Researcher: The target is a putative modified peptide from Xanthomonadaceae, possibly just one domain of it: MSSPSHAPLPTDIADRLLELLSTDDAFRQVFQKNPTAALSELGYEPARIQLESQDGPPGQGSAFYCMTSQQLASKEEIIQARKELAGHLAATGNHHVVFCFEAGKIASRVSRK

The starting binder is an antibody Fv, with each chain numbered sequentially: VH: EVQLLESGGGLVQPGGSLRLSCAASGFTFLSLLMSWVRQAPGKGLEWVSAIIWIIDKTYYADSVKGRFTISRDNSKNTLYLQMNSLRAEDTAVYYCAKRSLWNYTFDFWGQGTLVTVSS VL: DIVMTQSPDSLAVSLGERATINCKSSQSLLESSFKKNKLAWYQQKPGQPPKLLIYWASTRASGVPDRFSGSGSGTDFTLTISSLQAEDVAVYYCQQAYDIPVTFGQGTKVEIK

Modelled complex:
């Protein structure tokens, strides 16, 4: 089977992630540089394991690729979309890769029926 | 299991220099946020410096800024503190510690290495 | 800089009795969007490094006995040892995790009466 868009995050990990992305400049920089490294720092074991086997940010086809961004969405954008982002990050299922943290794109990429 | 082991402490005259090392074991990619914390004899804890290596960010307490340099050798999984222009008030046990980016607490500490600065 | 002030400086408590340590910060440690108090407590036994007990004011770190509890919000925080044991003889420190530079309280020495 081809790579999935992402594995669901546990609700507590998704909440920790969104809290830091909306408030903490240093964490935001780590996340944009390498989402896998940031998730590992939140205690997400699958990210820690993947980080040990790969250097650098996730590439196409890897589990955390959908969390990468060319420009990380602002704190304000993440705050406004927090409920939708939390639902998206915790959701199960096969979704297209949507780059849900791209600046200016959150609402269009996590909003759907 | 994470283990942190400091070395390089000793007796030095004011104005002298020392380099402290902290060897990390138990993880190959141990920590994105490493810190030095010191404790003068009979006194409390004082944060000294921190590094987030993946984004090349370093931080220093005002009391050591310009005199101390934190660095890391990723190939040796080793943290360093270069201490120059040492003063009597720098006398302390120096701990290396791992910090969580999530809550910025110090969740793993080394045993410490003593630096004594006296004339 | 955020100043952390502990009281008392020392405390003598009989085995099995309650020990109460207070910590005040010079400004609120409650992050409004986080809704967490960025305060931690550490135990330091003689000749040993500090050990994390409590984070976010009231969350017990892994492996910490449940006789240790933290409470408080804003600027006023309390560490409680509900039934003092011999191995609890130590110096206890509060730490703010709200802002750089990281600062600690001056410490409270707990002894057996």
């Amino acid at each position: 089977m081809s790579s999935p868009s992402h594995a669901p995050l546990p609700t507590d990990i998704a909440d920790r992630l969104l809290e830091l992305l909306s408030t903490d400049d240093a964490f935001r920089q780590v996340f944009q540089k390498n989402p896998t490294a940031a998730l590992s720092e939140l205690g997400y074991e699958p990210a820690r394991i993947q980080l040990e086997s790969q250097d650098g940010p996730p590439g196409q086809g890897s589990a955390f690729y959908c969390m990468t961004s060319q420009q990380l969405a602002s704190k304000e954008e993440i705050i406004q979309a927090r409920k939708e982002l939390a639902g998206h990050l915790a959701a199960t299922g096969n979704h297209h890769v949507v780059f849900c943290f791209e600046a200016g794109k959150i609402a269009s990429r996590v909003s759907r029926k | 299991e994470v283990q942190l082991l400091e070395s390089g402490g000793g007796l030095v005259q004011p104005g002298g220099s020392l380099r402290l090392s902290c060897a990390a074991s138990g993880f190959t990619f141990l920590s994105l946020l490493m810190s030095w914390v010191r404790q003068a004899p009979g006194k409390g804890l004082e944060w000294v410096s921190a590094i987030i290596w993946i984004i090349d960010k370093t931080y220093y307490a005002d009391s050591v800024k310009g005199r101390f340099t934190i660095s890391r050798d990723n190939s040796k999984n080793t943290l360093y503190l270069q201490m120059n222009s040492l003063r009597a008030e720098d006398t302390a046990v120096y701990y290396c510690a791992k910090r969580s980016l999530w809550n910025y607490t110090f969740d793993f500490w080394g045993q410490g290495t003593l630096v004594t600065v006296s004339s | 800089d955020i100043v952390m002030t502990q009281s008392p400086d020392s405390l003598a408590v009989s085995l099995g009795e309650r020990a109460t340590i207070n910590c005040k910060s010079s400004q609120s440690l409650l992050e409004s969007s986080f809704k967490k108090n960025k305060l931690a407590w550490y135990q330091q036994k003689p000749g040993q490094p500090p050990k994390l007990l409590i984070y976010w004011a009231s969350t017990r770190a892994s492996g910490v006995p449940d006789r240790f509890s933290g409470s408080g919000s804003g600027t006023d925080f309390t560490l409680t040892i509900s039934s003092l044991q011999a191995e609890d003889v130590a110096v206890y420190y509060c730490q703010q995790a709200y802002d750089i530079p990281v600062t600690f309280g001056q410490g409270t020495k707990v002894e057996i009466k």

What does the site look like?

Modeller: It is mostly helical, with hydrophobic residues such as Leu20, Val30 and Leu42 among charged ones such as Arg16, Glu19, Asp24 and Glu41. Heavy-chain CDR-H3 sets Leu101 against target Val30 and Glu41, Trp102 against Arg16 and Leu42, and Tyr104 against Asp24. Heavy-chain Ile54 and Ile55 also cover Val30, while light-chain Phe34 rests on Glu19. Every structure and binding outcome here is computed rather than measured. Each mutant is compared with the template, the best design so far.

Researcher: What happens with light-chain serine 33 to threonine and phenylalanine 34 to tyrosine, both in CDR-L1?

Modeller: Computed binding goes up, and this becomes the template. Ser33 only grazes target Thr23, whereas Thr33, with its extra methyl, packs against Thr23 and Ile79. Tyr34 keeps the Glu19 contact, extends to Thr23 and hydrogen-bonds to Ser22 and Arg82, as phenylalanine's side chain cannot. Light-chain Lys36 also gains a salt bridge to Glu19. Either edit or both may be responsible.

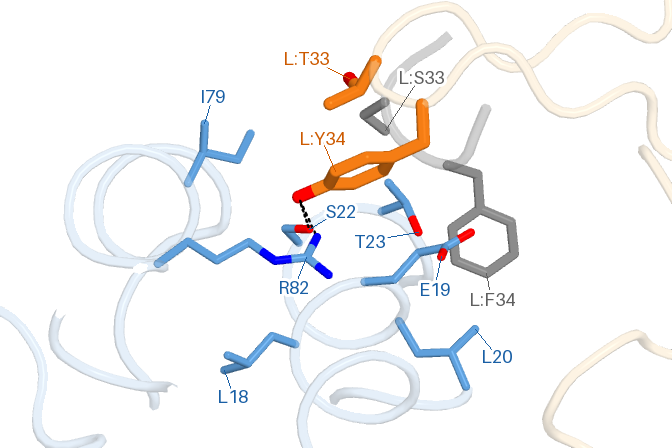
Light-chain serine 33 to threonine and phenylalanine 34 to tyrosine near target Glu19, Ser22, Thr23, Ile79 and Arg82, with old side chains gray, new ones orange and target residues blue. Throughout, dashed lines are the polar contacts of just the one model drawn; some don't hold up in repeat predictions, and the text doesn't count them.

Researcher: And heavy-chain isoleucine 54 to valine with tryptophan 102 to glutamate?

Modeller: This mutant ranks far worse, with no reliable bound arrangement. In the template, Ile54 of CDR-H2 lies against target Val30, Lys33 and Asn34, and Trp102 covers Arg16, Leu20 and Leu42. Both edits remove nonpolar surface and one adds a charge, but their effects cannot be separated here.

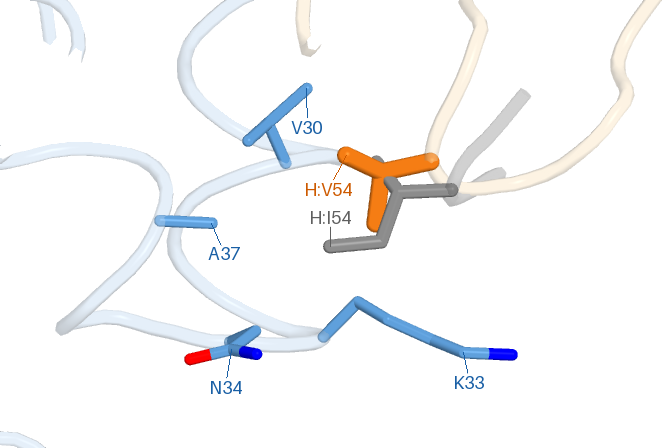
Heavy-chain isoleucine 54 to valine, with target Val30, Lys33, Asn34 and Ala37.

Researcher: What about heavy-chain isoleucine 55 to glycine, lysine 98 to arginine and arginine 99 to asparagine?

Modeller: They are predicted to weaken binding greatly, and the placement becomes uncertain. Glycine removes the side chain lying on target Gln29 and Val30. Arginine keeps the charge of Lys98 but might fit its salt bridge to Glu41 differently, while Arg99 only brushes Glu41. No single edit can be blamed.

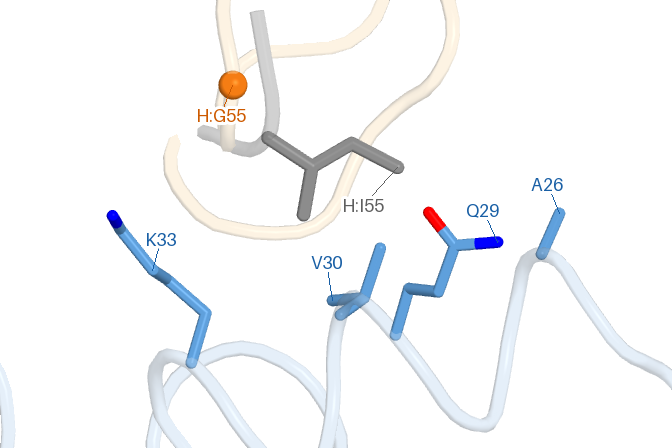
Heavy-chain isoleucine 55 to glycine, overlaid on the template pose, with target Ala26, Gln29, Val30 and Lys33.

Researcher: How about heavy-chain isoleucine 54 to serine with tryptophan 102 to glutamine?

Modeller: Computed binding goes down. Small, polar Ser54 hardly reaches target Val30 and Lys33, and loses Asn34. Gln102 stays against Arg16 and Leu42 and hydrogen-bonds to Arg16 and the Glu41 backbone, but gives up Leu20. Heavy-chain Thr28 picks up target Glu52. The new contacts apparently do not repay the lost packing.

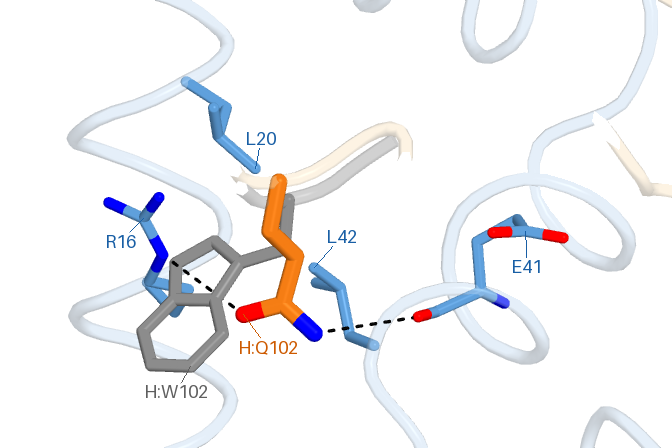
Heavy-chain tryptophan 102 to glutamine, with target Arg16, Leu20, Glu41 and Leu42.

Researcher: Suppose we combine heavy-chain arginine 99 to lysine with light-chain glutamate 31 to lysine and lysine 36 to glutamate?

Modeller: That is expected to reduce affinity. Lys99 remains marginal at target Glu41, and Lys31 loses the Thr23 contact. Position 36 trades its salt bridge with Glu19 for one with Arg16, but light-chain Lys38 now sits near that like-charged arginine. Light-chain Tyr34 also loses Thr23 and its Ser22 bond, and heavy-chain Trp102 leaves Leu20. The new charge pair seems to come at its neighbours' expense.

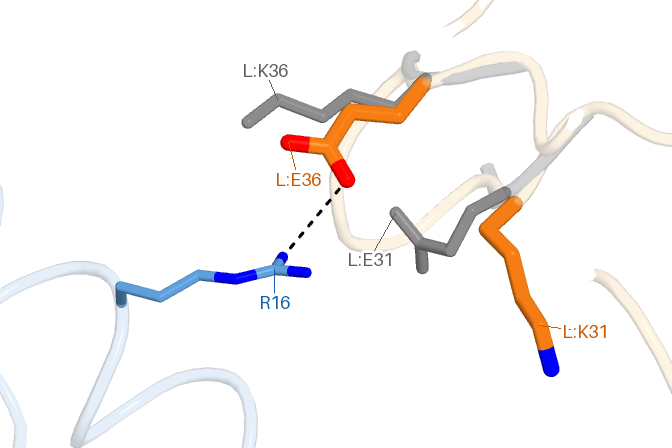
Light-chain lysine 36 to glutamate and glutamate 31 to lysine, with the template overlaid on the new pose beside target Arg16.

Researcher: What of heavy-chain tryptophan 102 to phenylalanine, with light-chain glutamate 31 to tyrosine and tyrosine 34 to glutamate?

Modeller: The mutant ranks worse, and the binder shifts. Phe102 keeps target Arg16 and Leu42 but misses Leu20, and Tyr31 only skims Thr23. Glu34 pairs with Arg16 and hydrogen-bonds to Thr23, yet abandons Ser22 and Arg82 and sits near Glu19, which probably repels it. Heavy-chain Leu32 also comes off Ala37 and Glu41, so the cost may be widely spread.

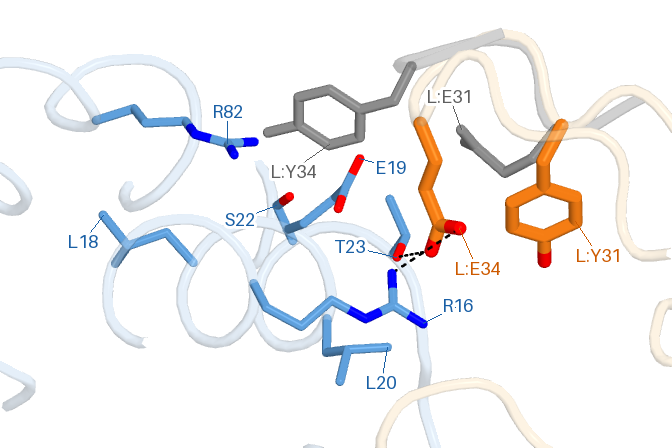
Light-chain tyrosine 34 to glutamate and glutamate 31 to tyrosine, with target Arg16, Glu19, Ser22, Thr23 and Arg82.

Researcher: And heavy-chain phenylalanine 27 to tryptophan, isoleucine 54 to phenylalanine and tryptophan 102 to glutamate?

Modeller: Computed binding goes down sharply, leaving no dependable pose to inspect. Phe27 of CDR-H1 has only a glancing contact with target Arg48, so the larger changes are probably the ring introduced beside Val30 and the ring removed from Leu20 and Leu42.

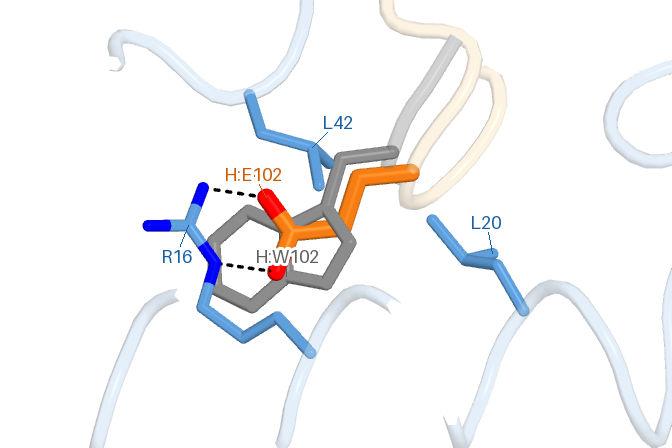
Heavy-chain tryptophan 102 to glutamate, with target Arg16, Leu20 and Leu42.

Researcher: What if heavy-chain tryptophan 102 to glutamate comes with light-chain lysine 35 to glycine?

Modeller: It ranks far worse, and the complex cannot be placed with confidence. Lys35 has no lasting target contact, though glycine could loosen its loop. Glutamate 102 is common to several such mutants, which suggests that this template tolerates it poorly in place of the broad tryptophan ring.

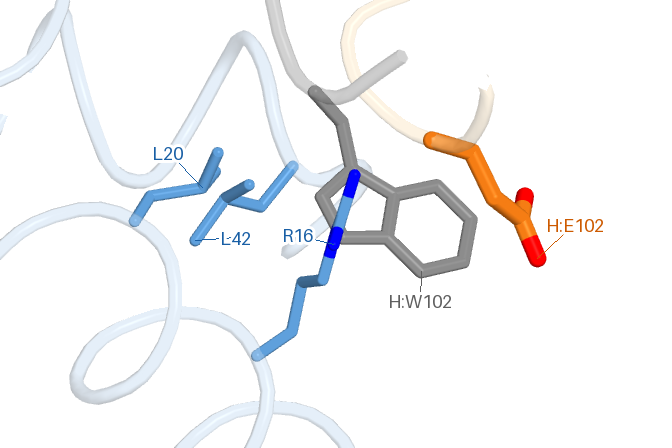
Heavy-chain tryptophan 102 to glutamate beside target Arg16, Leu20 and Leu42.

Researcher: How does heavy-chain phenylalanine 27 to lysine do alone?

Modeller: Computed binding is about unchanged, so the template stays. Lysine loses the faint contact with target Arg48 and finds no steady replacement. That contact appears to matter little.

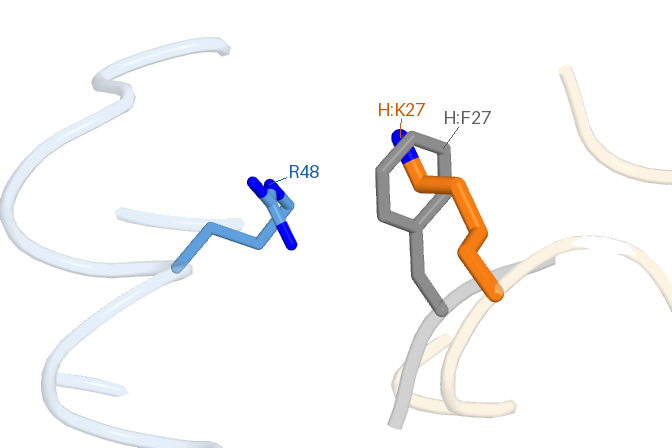
Heavy-chain phenylalanine 27 to lysine, with target Arg48.

Researcher: And heavy-chain leucine 101 to lysine?

Modeller: This one edit is predicted to weaken binding severely, and no trustworthy pose remains. Leu101 lies against target Val30 and Glu41. Lysine might seem a partner for the glutamate, but the position probably needs a nonpolar fit against the valine, where burying a charge would be costly.

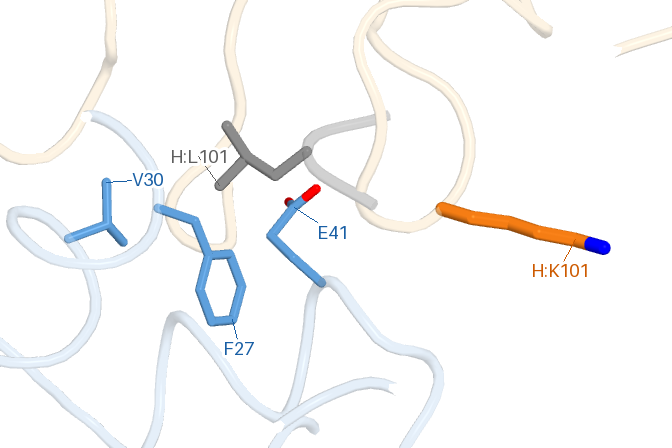
Heavy-chain leucine 101 to lysine, overlaid on the template pose, with target Phe27, Val30 and Glu41.

Researcher: What about light-chain tyrosine 34 to threonine?

Modeller: It is expected to reduce affinity. Threonine still touches target Glu19 and Thr23, but the hydrogen bonds to Ser22 and Arg82 disappear, as does light-chain Lys36's packing against Glu19. A hydroxyl evidently is not enough without the ring that carries it outward.

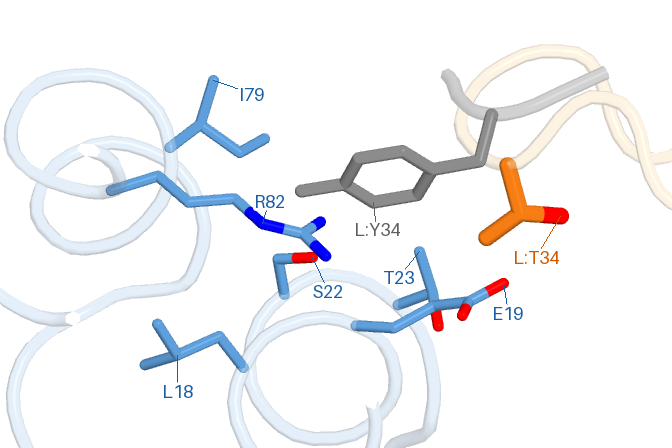
Light-chain tyrosine 34 to threonine, with target Glu19, Ser22, Thr23 and Arg82.

Researcher: And heavy-chain isoleucine 54 to phenylalanine by itself?

Modeller: Computed binding goes down. The ring keeps target Val30 and Lys33 but loses Asn34. CDR-H3 gains backbone hydrogen bonds to Arg16, while heavy-chain Lys98 loses its Glu41 salt bridge, Leu32 leaves Ala37 and Trp102 leaves Leu20. The added bulk seems to disturb how the heavy chain sits.

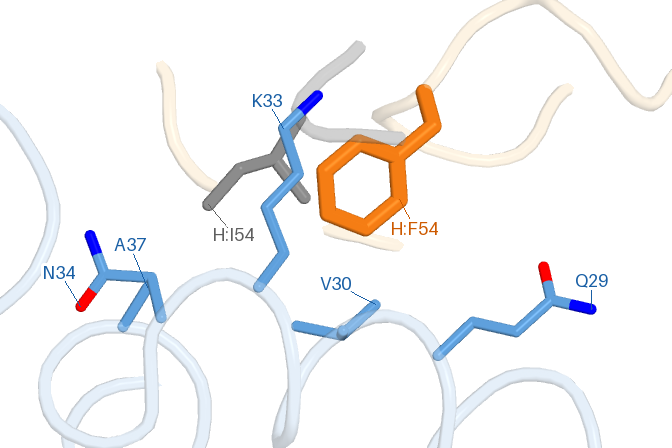
Heavy-chain isoleucine 54 to phenylalanine, with target Val30, Lys33 and Asn34.

Researcher: What comes of heavy-chain phenylalanine 27 to methionine, phenylalanine 29 to methionine and leucine 30 to phenylalanine?

Modeller: The mutant ranks about the same and is not kept. Neither methionine engages the target steadily, and their predecessors do little there. Position 30 swaps a slight touch on target Glu41 for packing against Leu51, with no net benefit. This edge of CDR-H1 looks tolerant.

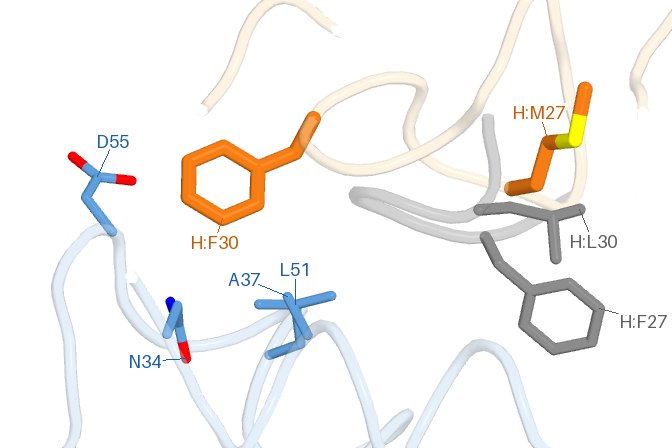
Heavy-chain leucine 30 to phenylalanine and phenylalanine 27 to methionine, with the template overlaid on the new pose near target Leu51 and Asp55.

Researcher: And heavy-chain arginine 99 to isoleucine?

Modeller: This is predicted to strengthen binding, and Ile99 joins the template. Both side chains only brush target Glu41, so the contacts do not explain the gain. An effect on the shape of CDR-H3 is possible.

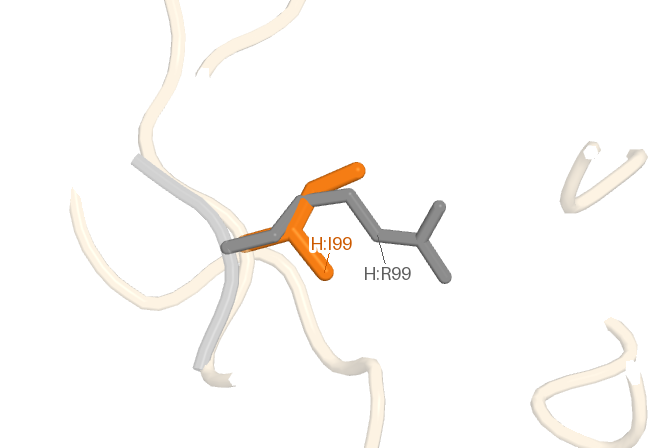
Heavy-chain arginine 99 to isoleucine, with no target residue close enough to draw.

Researcher: How does heavy-chain isoleucine 54 to valine fare alone?

Modeller: Computed binding holds about level, and the template is unchanged. Valine keeps target Val30 and Lys33, losing only Asn34. A compact, branched side chain appears sufficient, which makes valine the less likely culprit in its earlier pairing with glutamate 102.

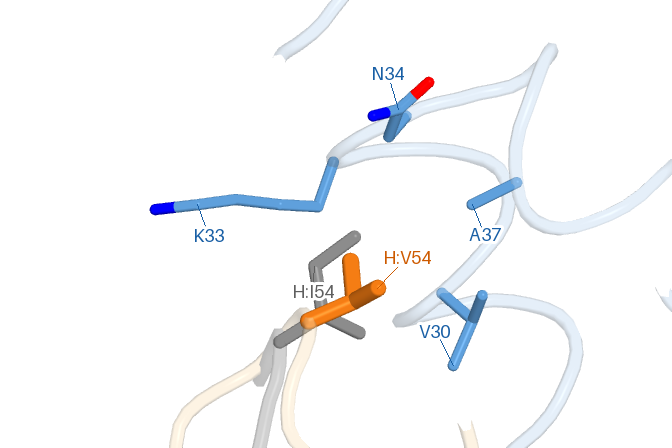
Heavy-chain isoleucine 54 to valine, with target Val30, Lys33 and Asn34.

Researcher: What about heavy-chain isoleucine 54 to valine, tryptophan 102 to glutamate and tyrosine 104 to lysine together?

Modeller: They are expected to enhance affinity, and all enter the template. Glu102 forms a salt bridge with target Arg16 while packing against Leu20 and Leu42. Lys104 replaces tyrosine's hydrogen bond to Asp24 with a salt bridge. Val54 retains only Lys33, and light-chain Tyr34 loses its Ser22 bond. Unlike the earlier glutamate 102 mutants, this one has Ile99 and Lys104. Either or both may help the loop present its charges to the right partners, but no mutant separates them.

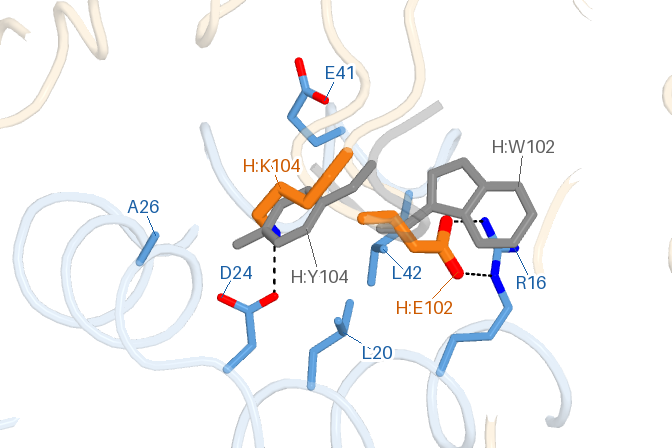
Heavy-chain tryptophan 102 to glutamate and tyrosine 104 to lysine, with target Arg16, Leu20, Asp24 and Leu42.

Researcher: And heavy-chain serine 31 to leucine, with light-chain lysine 35 to glycine and isoleucine 100 to leucine?

Modeller: The ranking hardly moves, so none is kept. Leu31 gives up serine's hydrogen bond to target Glu41, and heavy-chain Thr28 stops packing against Glu52, while light-chain Tyr34 regains Ser22. Position 35 still has no steady contact, and position 100 still just grazes Ala26. Small losses and gains may cancel.

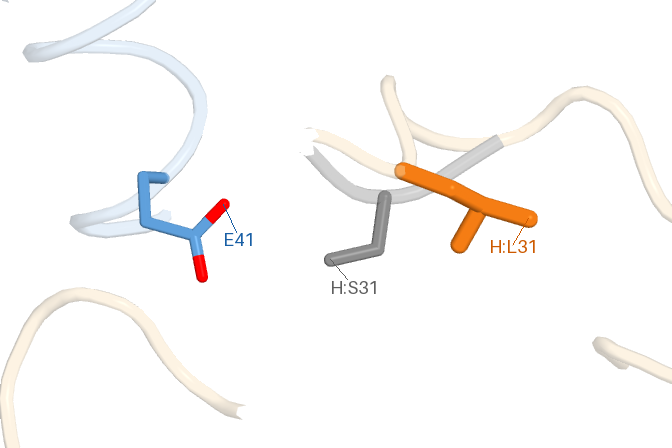
Heavy-chain serine 31 to leucine, with target Glu41.

Researcher: Which design is best overall?

Modeller: The one with light-chain Thr33 and Tyr34 and heavy-chain Val54, Ile99, Glu102 and Lys104. It ranks far better than the start, with a confidently predicted interface: VH: EVQLLESGGGLVQPGGSLRLSCAASGFTFLSLLMSWVRQAPGKGLEWVSAIIWVIDKTYYADSVKGRFTISRDNSKNTLYLQMNSLRAEDTAVYYCAKISLENKTFDFWGQGTLVTVSS VL: DIVMTQSPDSLAVSLGERATINCKSSQSLLESTYKKNKLAWYQQKPGQPPKLLIYWASTRASGVPDRFSGSGSGTDFTLTISSLQAEDVAVYYCQQAYDIPVTFGQGTKVEIK

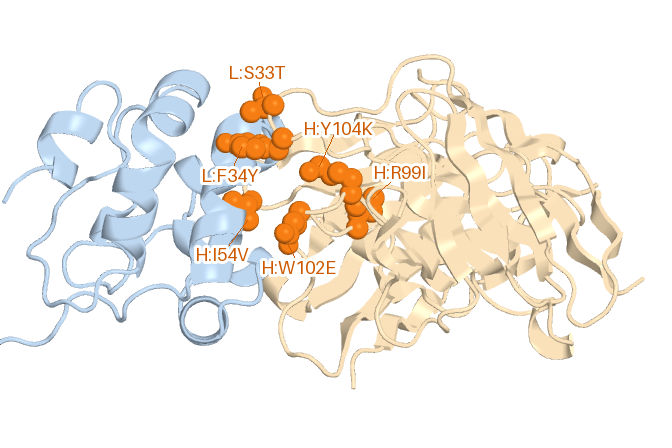
The final complex, with the target pale blue, the binder pale orange and side chains that differ from the start as orange spheres.

Researcher: So what does this target want from a binder?

Modeller: The predictions favor nonpolar packing around target Phe27 and Val30, flanked by matched charges. Heavy-chain Leu101 supplies that packing, alongside Ile55 and a compact isoleucine or valine at 54, with Leu32 against Ala37. Heavy-chain Lys98, Glu102 and Lys104 pair with Glu41, Arg16 and Asp24 respectively, and isoleucine is preferred to arginine at 99. The light chain does best with Tyr34 reaching Arg82, Thr33 against Thr23 and Ile79, and Lys36 paired with Glu19.

They disfavor lysine at heavy-chain 101, phenylalanine at heavy-chain 54, a short side chain at light-chain 34, and the combinations that reverse light-chain charges or put an acid beside Glu19. Glutamate at heavy-chain 102 is favored only in the company of Ile99 and Lys104, so it is best carried over with them.